# Pairing a minibinder with the edge of a PAS domain

How does a small protein grip a site that mixes exposed backbone, aromatic rings and charges of both signs? Each polar group it buries gives up water and needs a new partner, while nonpolar groups need a close fit. That was the problem posed by our target, a PAS domain-containing protein from Photorhabdus.

The target sequence: MLNIKNKQNNITPQLIYMWERSHEPWGAKDCHSRFIYANPAFYQLLNLPEDFDITGLSAGELPSSTAEYEEEFCRQDQKVIQTMQTVTSLETHLFGKNNVKQTYRCDKYPLCDENGHCIGITFHMSKAQNFSISYYHKKSSPAAMEFIPPSDILTQTE

The starting minibinder: MELILDDLPDVDNPPEVLLQIVRELVKKGLDSKSVTVKSKYGVYEVEYNGKNPESFIVTIQKKQ

Folding the sequences together gives this model.
Amino acid sequence: MLNIKNKQNNITPQLIYMWERSHEPWGAKDCHSRFIYANPAFYQLLNLPEDFDITGLSAGELPSSTAEYEEEFCRQDQKVIQTMQTVTSLETHLFGKNNVKQTYRCDKYPLCDENGHCIGITFHMSKAQNFSISYYHKKSSPAAMEFIPPSDILTQTE
Amino acid sequence: MELILDDLPDVDNPPEVLLQIVRELVKKGLDSKSVTVKSKYGVYEVEYNGKNPESFIVTIQKKQ
Repeated sequence: MLNIKNKQNNITPQLIYMWERSHEPWGAKDCHSRFIYANPAFYQLLNLPEDFDITGLSAGELPSSTAEYEEEFCRQDQKVIQTMQTVTSLETHLFGKNNVKQTYRCDKYPLCDENGHCIGITFHMSKAQNFSISYYHKKSSPAAMEFIPPSDILTQTE
Repeated sequence: MELILDDLPDVDNPPEVLLQIVRELVKKGLDSKSVTVKSKYGVYEVEYNGKNPESFIVTIQKKQ
């Protein structure tokens, strides 16, 4: 179980119970992009020590190579807070204890207290679905094709 | 920059598909860090931030 302190009071215990048991990374940050909670799957993904206390830290203070992206993560968090709309990203990094190049989808949502006031964000990560662009014969607008060399965007899967 | 993707097939997860298309364009030399994508699924803002091929982030948010 992760070390959870005062700010977790604004997250329902049932949600924490579910996150603790999820095999996918979940967590929450306050309005200043400081961690309120992160589940065991998140620790495993970033190869954080099991007894590491993430509470109150920013992404840049984590012992993870992703720490260098703190400014981008904060920008995403602020977009969620300011617009109250989901922000989605694909993150490619070297993950886990084996330092394997992987791509994860990250969805960020507004975190609201029981009165509907925004108190931060929640985040969920899942391994990105395989995406293969089937070969297409394009009959669409020539303007769309001018950005994309036809041979470079299409991948045939055999 | 602006990208128009009106003829994509129907998919269950449009934001992830759009993200992956922009990510592939960035790998192949697209030199813009911000792309407005107009598609049948809506208008999205896509941003790229990366240090190298082994570590980068592509972010999407619906504009409208």

All structures and binding effects here were predicted by computation, and none was measured in an experiment. Each step mutated the best design so far, the parent. Residues named with numbers up to 64 belong to the binder, and those with higher numbers to the target.

## The paired strand and nearby loops

We began with Asn13→Leu/Lys51→Leu/Ser55→Ala. In the binder's loops, Asn13 hydrogen-bonded to target Arg105, Lys51 lay against Glu68 and Tyr69, and Ser55 hydrogen-bonded to Tyr69 and His93. Once these mutations were introduced, the predicted interaction weakened. No reliable pose emerged, so the loss of polar partners was only a plausible explanation.

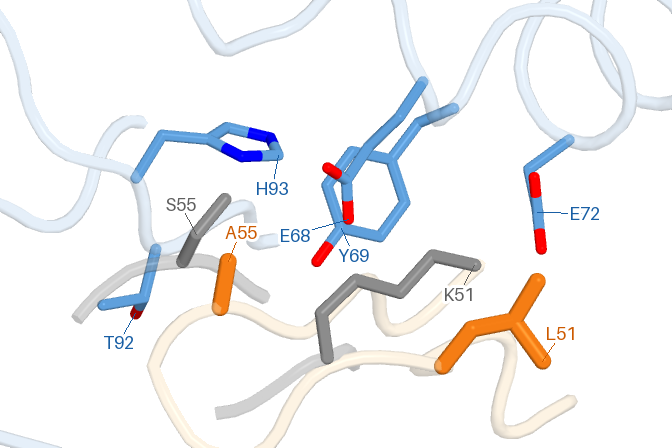
Ser55→Ala/Lys51→Leu near target Glu68, Tyr69 and His93, with old side chains gray, new ones orange and target residues blue. Throughout, dashed lines are the polar contacts of just the one model drawn; the text goes by what most predictions agree on, which may be fewer bonds.

Next came Ile60→Val, in binder strand 4, which paired with a target strand. Ile60 touched Thr88 and bonded to it backbone to backbone. This sequence was predicted to bind about as tightly, and the parent stayed. Valine kept both interactions, suggesting that a smaller branched side chain sufficed.

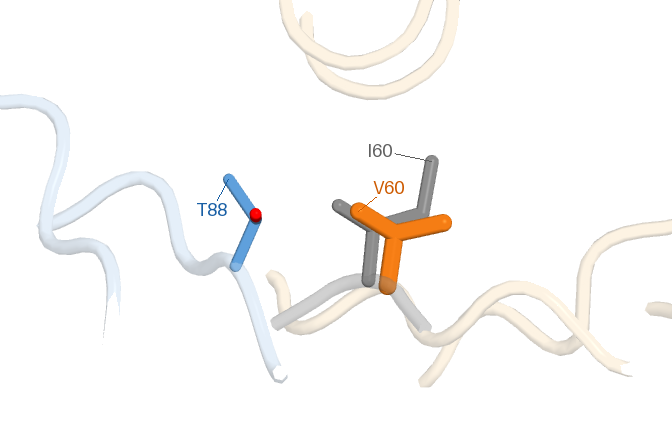
Ile60→Val beside target Thr88.

In Ile21→Arg/Glu47→Lys/Ile57→Glu, helix residue Ile21 had touched target Ile133, Glu47 had paired with Lys79, and Ile57 had nestled among Tyr69, Glu72, Phe73, Glu91 and His93. The computed verdict was probably a far worse binder. Its placement was uncertain, but burying a carboxylate beside target glutamates could have been costly.

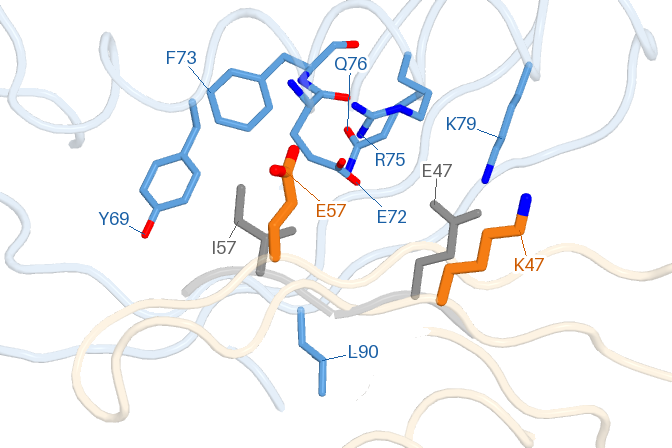
Ile57→Glu/Glu47→Lys laid onto the parent's pose, near target Tyr69, Glu72, Phe73 and Lys79.

The next step was Asn49→Val/Phe56→Glu/Gln61→Leu. Asn49, in strand 3, lay against target Tyr69 and Glu72, Phe56 rested on Thr92, and Gln61 hydrogen-bonded to Thr83. In the model, the mutations appeared to boost binding greatly, and this became the parent.

The pose shifted. Val49 kept the same neighbours, Glu56 retained the backbone bond to Thr92, and Leu61 grazed Lys79. Nearby, Lys51 gained a salt bridge to Glu72, Asn52 bonded to Glu68, and Glu47 no longer sat close to Glu72. Better charge pairing may have helped, though no single mutation could take the credit.

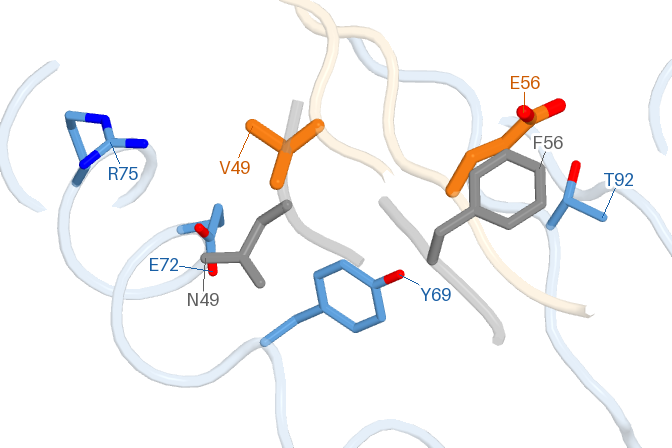
Phe56→Glu/Asn49→Val with target Tyr69, Glu72, Arg75 and Thr92.

## The amino terminus, helix and loops

Met1→Ser changed a terminal residue with no lasting target contact in this parent. With serine in place, the predicted interaction weakened. Serine made no lasting contact either, leaving the result unexplained.

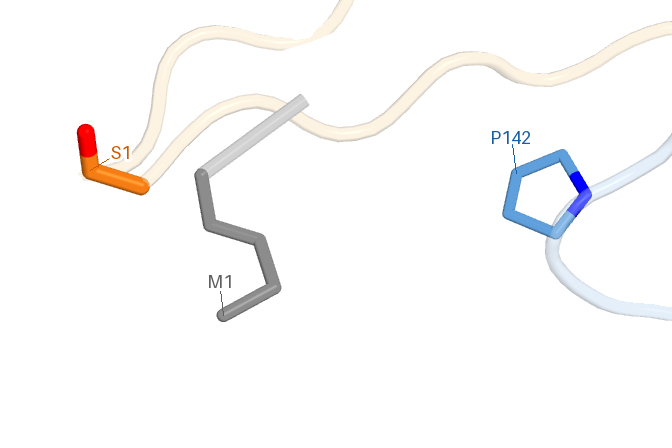
Met1→Ser near target Pro142.

Then came Asn13→His/Gln20→Met/Ser55→Glu. Asn13 had bonded to target Arg105, helix residue Gln20 to the Gln129 backbone, and Ser55 to Tyr69. This sequence was predicted to bind far more loosely. In a shifted pose those side-chain bonds disappeared, although Glu55 reached target Ser65 and His93, and Met20 still touched Phe131. The new bonds apparently did not repay the losses.

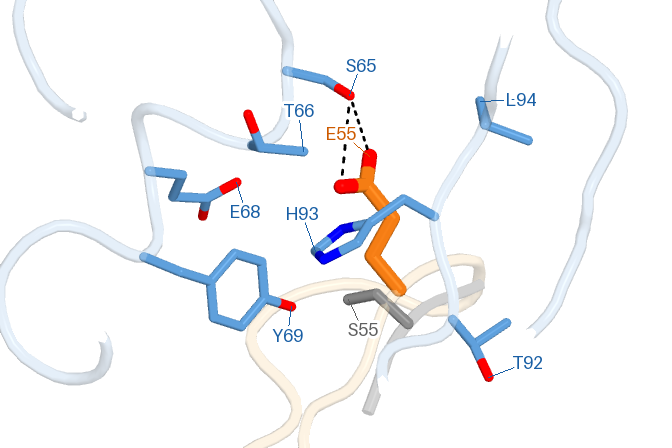
Ser55→Glu among target Ser65, Glu68, Tyr69 and His93.

Glu16→Tyr/Glu47→Asp/Lys51→Phe changed the salt-bridge partners of target Arg105, Arg75 and Glu72, respectively. The prediction marked it as probably a much poorer binder. There was no trustworthy pose to inspect, but aromatic rings at 16 and 51 could not have preserved those charge pairs.

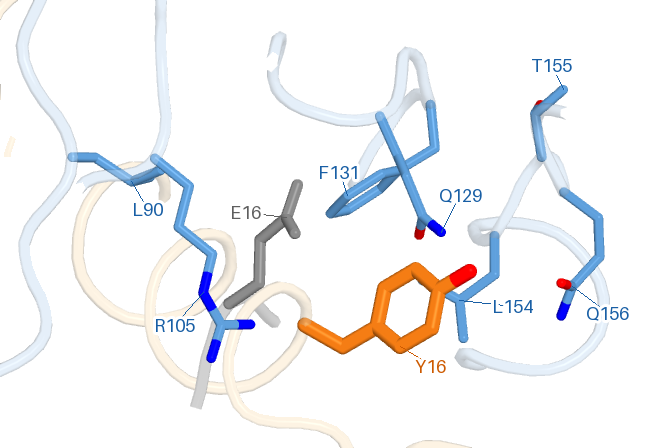
Glu16→Tyr laid onto the parent's pose, near target Arg105, Gln129 and Phe131.

Leu19→Ala shortened a helix side chain that covered target Thr88, Ser89 and Leu90. By the calculation it appeared neutral, and the parent stayed. Ala19 touched only Leu90, but a shift brought Pro15 against Thr88 and Arg105, perhaps compensating.

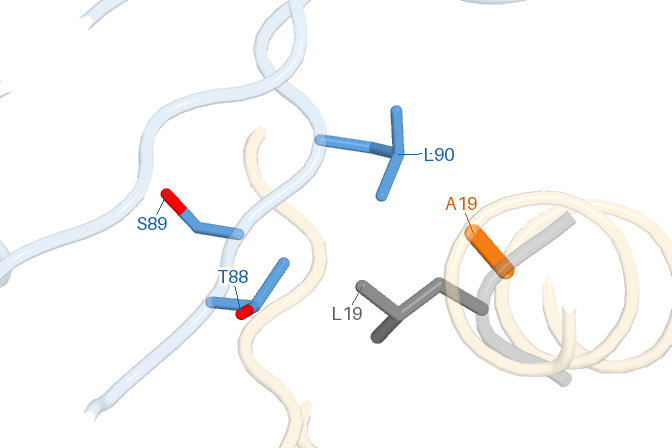
Leu19→Ala facing target Thr88, Ser89 and Leu90.

In Pro15→Ile/Glu16→Gln/Glu56→Tyr, the proline had no steady partner, Glu16 held target Arg105 and the Gln129 backbone, and Glu56 paired with the Thr92 backbone. Once these mutations were made, the modelled interaction weakened sharply. Ile15 found no partner, Gln16 only brushed its neighbours, and Tyr56 leaned on Thr92. The salt bridges from positions 16 and 51 both vanished, which may explain the drop.

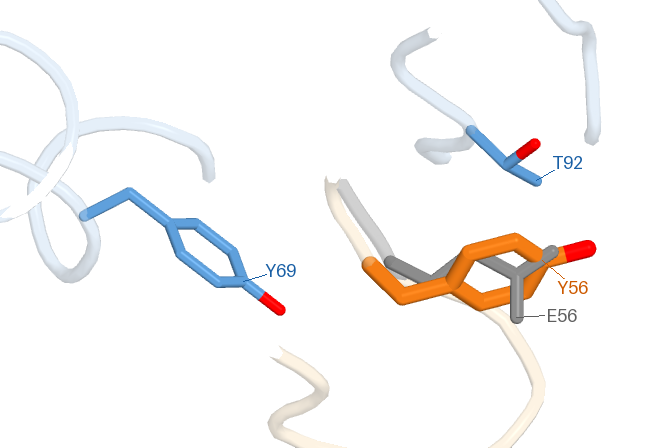
Glu56→Tyr beside target Tyr69 and Thr92.

Glu54→Asp trimmed a loop residue resting on target Leu94. The sequence was predicted to bind with much the same tightness and was not kept. Aspartate preserved both charge and contact, so the extra length seemed dispensable.

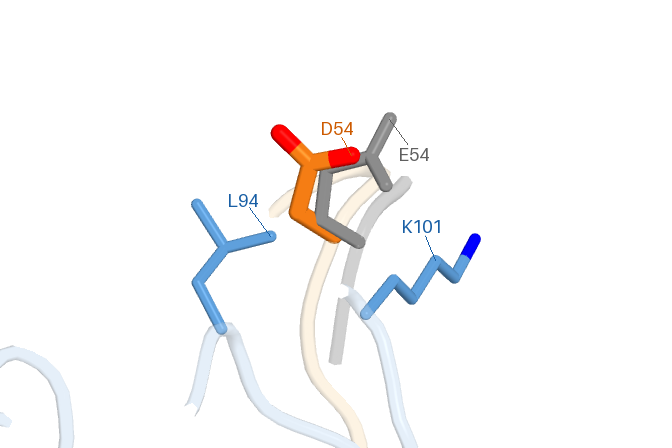
Glu54→Asp near target Leu94 and Lys101.

## The central face and its rim

Arg23→Lys/Ile57→Val/Val58→Ile came next. Arg23 hydrogen-bonded to target Thr103, Ile57 contacted Tyr69, Phe73, Glu91 and His93, and Val58 paired with the Leu90 backbone. The computed verdict was probably a worse binder. Ile58 kept the pairing, but Lys23 lost the hydrogen bond and Val57 reached only Tyr69 and Phe73. Even conservative swaps, it seemed, could cost useful reach.

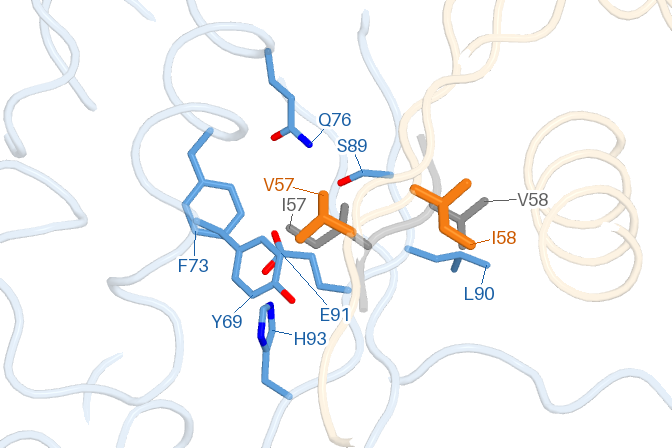
Ile57→Val/Val58→Ile with target Tyr69, Phe73, Leu90, Glu91 and His93.

In Leu8→Lys/Val17→Trp/Leu19→Phe, only Leu19 had steady contacts, along target Thr88 to Leu90. In the model, the mutations appeared to compromise binding. Trp17 reached Phe131 and Tyr136, and Phe19 kept leucine's neighbours, but the pose moved and Glu16 lost its salt bridge to Arg105. The added bulk may have displaced the helix.

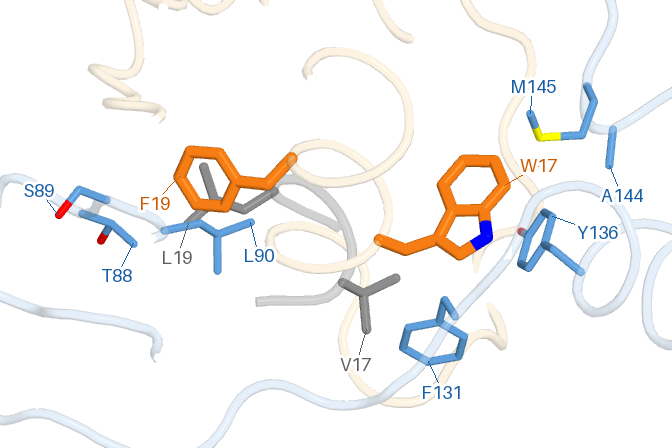
Leu19→Phe/Val17→Trp against target Thr88, Leu90, Phe131 and Tyr136.

Asp31→Ile altered a loop residue with no persistent target contact. Once it was introduced, the predicted interaction strengthened, giving a new parent. Ile31 had no persistent contact here either, although Val17 now touched Phe131 and Val58 settled against Leu90. The effect may have been indirect, but the contacts gave no clear cause.

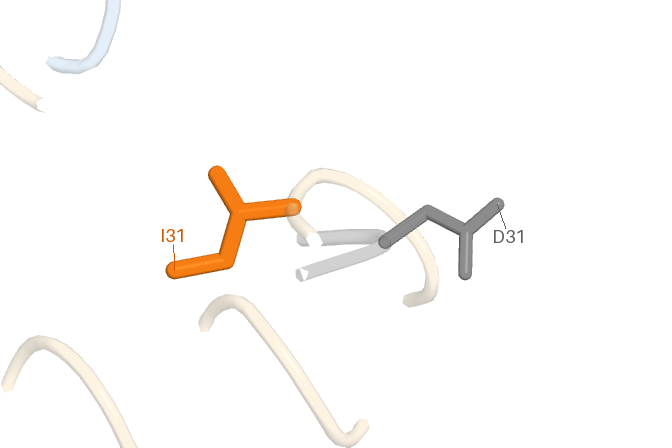
Asp31→Ile, with no target residue close enough to draw.

Asp6→Lys reversed a charge in strand 1, where aspartate had no steady partner. The resulting sequence was predicted to bind more tightly and became the parent. Lys6 formed a salt bridge with target Glu146, plausibly the source of the gain. As the pose shifted, Leu3 met Phe147 and Gln20 bonded to the Phe131 backbone, while Asn13 released Arg105.

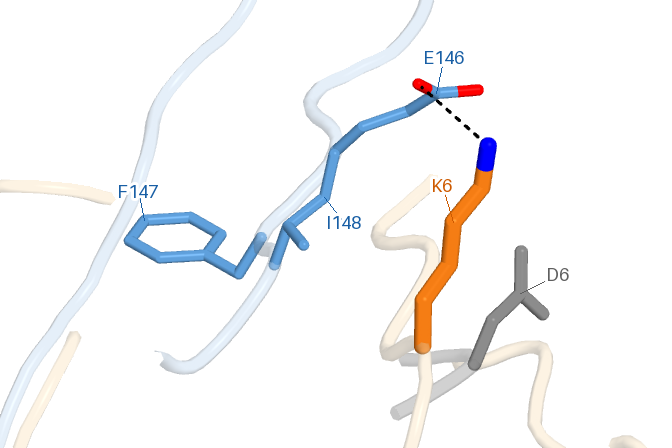
Asp6→Lys near target Glu146, Phe147 and Ile148, with the old binder laid onto the new pose.

## Strand 4 and its flanks

Glu56→Asp shortened a residue that touched target Thr92 and paired with its backbone. The prediction marked this as probably neutral, and the parent stayed. Asp56 kept the pairing and added a hydrogen bond to Thr92, while Arg23 lost its bond to Thr103, perhaps an even trade.

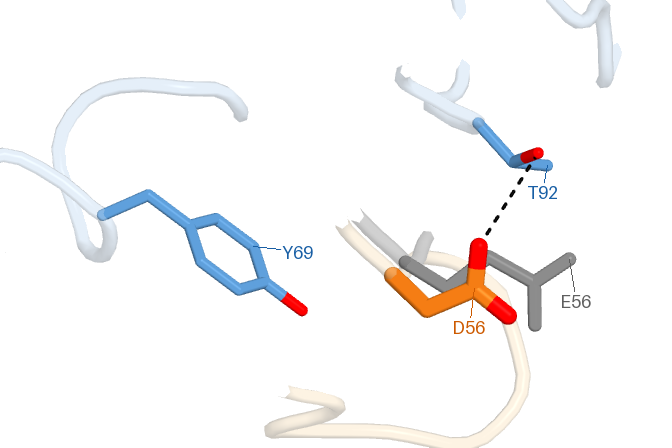
Glu56→Asp beside target Tyr69 and Thr92.

In Leu19→Gln/Glu56→His/Ile57→Phe, Leu19 had covered target Thr88 to Leu90, Glu56 had touched Thr92, and Ile57 had sat among Tyr69, Phe73, Glu91 and His93. By the calculation, binding appeared severely compromised. Gln19 retained only Leu90, although His56 added a bond to Thr92 and Phe57 also reached Glu72. A poorly fitting ring or the lost negative charge might have contributed, but the contacts did not settle it.

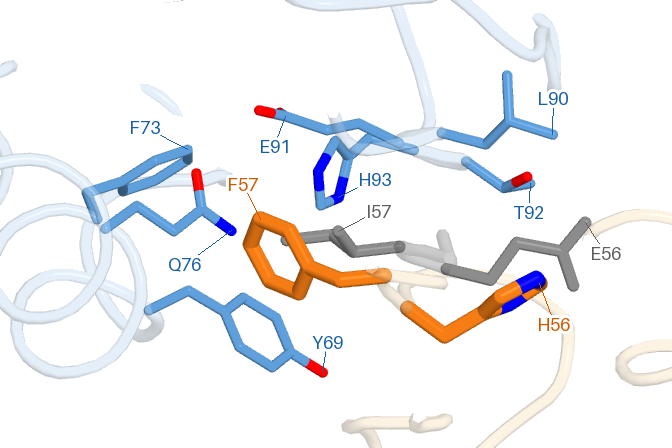
Ile57→Phe/Glu56→His among target Tyr69, Phe73, Thr92 and His93.

Leu19→Ala returned on this newer parent, where leucine still spanned target Thr88 to Leu90. With alanine in place, the predicted interaction persisted essentially unaltered, so the parent remained. Ala19 again touched only Leu90, and Ile60 picked up Thr88, possibly offsetting the loss.

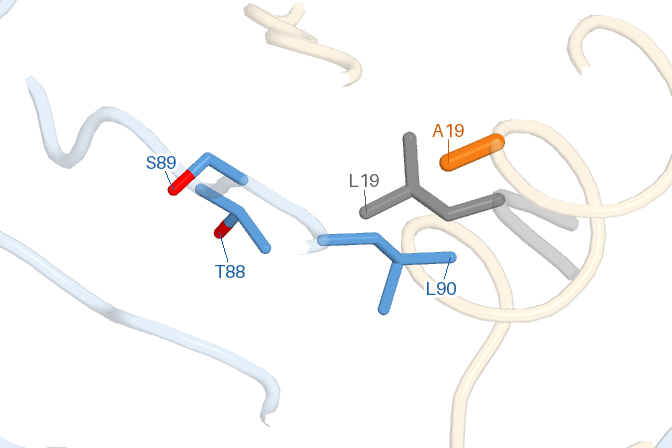
Leu19→Ala opposite target Thr88, Ser89 and Leu90.

Glu47→Asp, now alone, shortened the strand 3 partner of target Arg75. This sequence was predicted to bind about as tightly and was not carried forward. Asp47 paired with Lys79 instead, suggesting that either positive neighbour could serve.

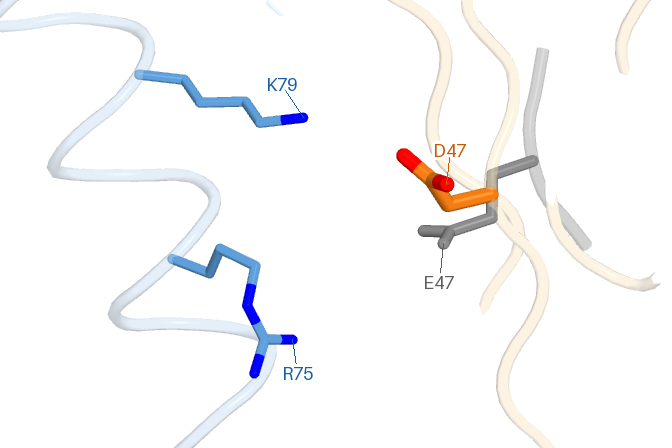
Glu47→Asp with target Arg75 and Lys79.

## The whole interface

The best design carried Asp6→Lys/Asp31→Ile/Asn49→Val/Phe56→Glu/Gln61→Leu and was predicted to bind far better than the start. Its interface was modelled with confidence, and in that structure Ile31 did touch target Phe147.

Its sequence: MELILKDLPDVDNPPEVLLQIVRELVKKGLISKSVTVKSKYGVYEVEYVGKNPESEIVTILKKQ

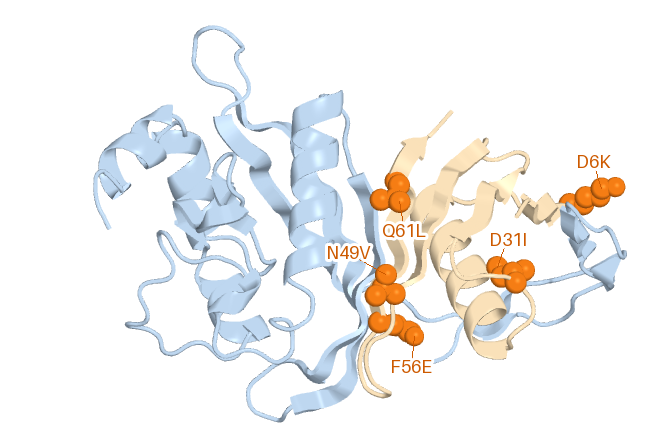
The final complex, with the target pale blue, the binder pale orange and side chains that differ from the start as orange spheres.

So what did this target want? The predictions favored a binder strand whose backbone at 56, 58 and 60 paired with target Thr92, Leu90 and Thr88, with isoleucine at 57 against Tyr69 and Phe73. Around it they favored matched polar groups: Lys51 by Glu72, Ser55 by Tyr69, and Glu16, Gln20 and Arg23 facing Arg105, the Gln129 backbone and Thr103. At the rim, lysine at 6 and isoleucine at 31 each helped as single mutations, whereas Val49, Glu56 and Leu61 earned support as a group.

Positions 19, 47, 54, 56 and 60 tolerated smaller side chains of similar character. The predictions argued against stripping the polar partners from helix and loop, crowding the helix with aromatic rings, or changing the size or charge of Ile57, though each of these warnings rested on mutations made in combination.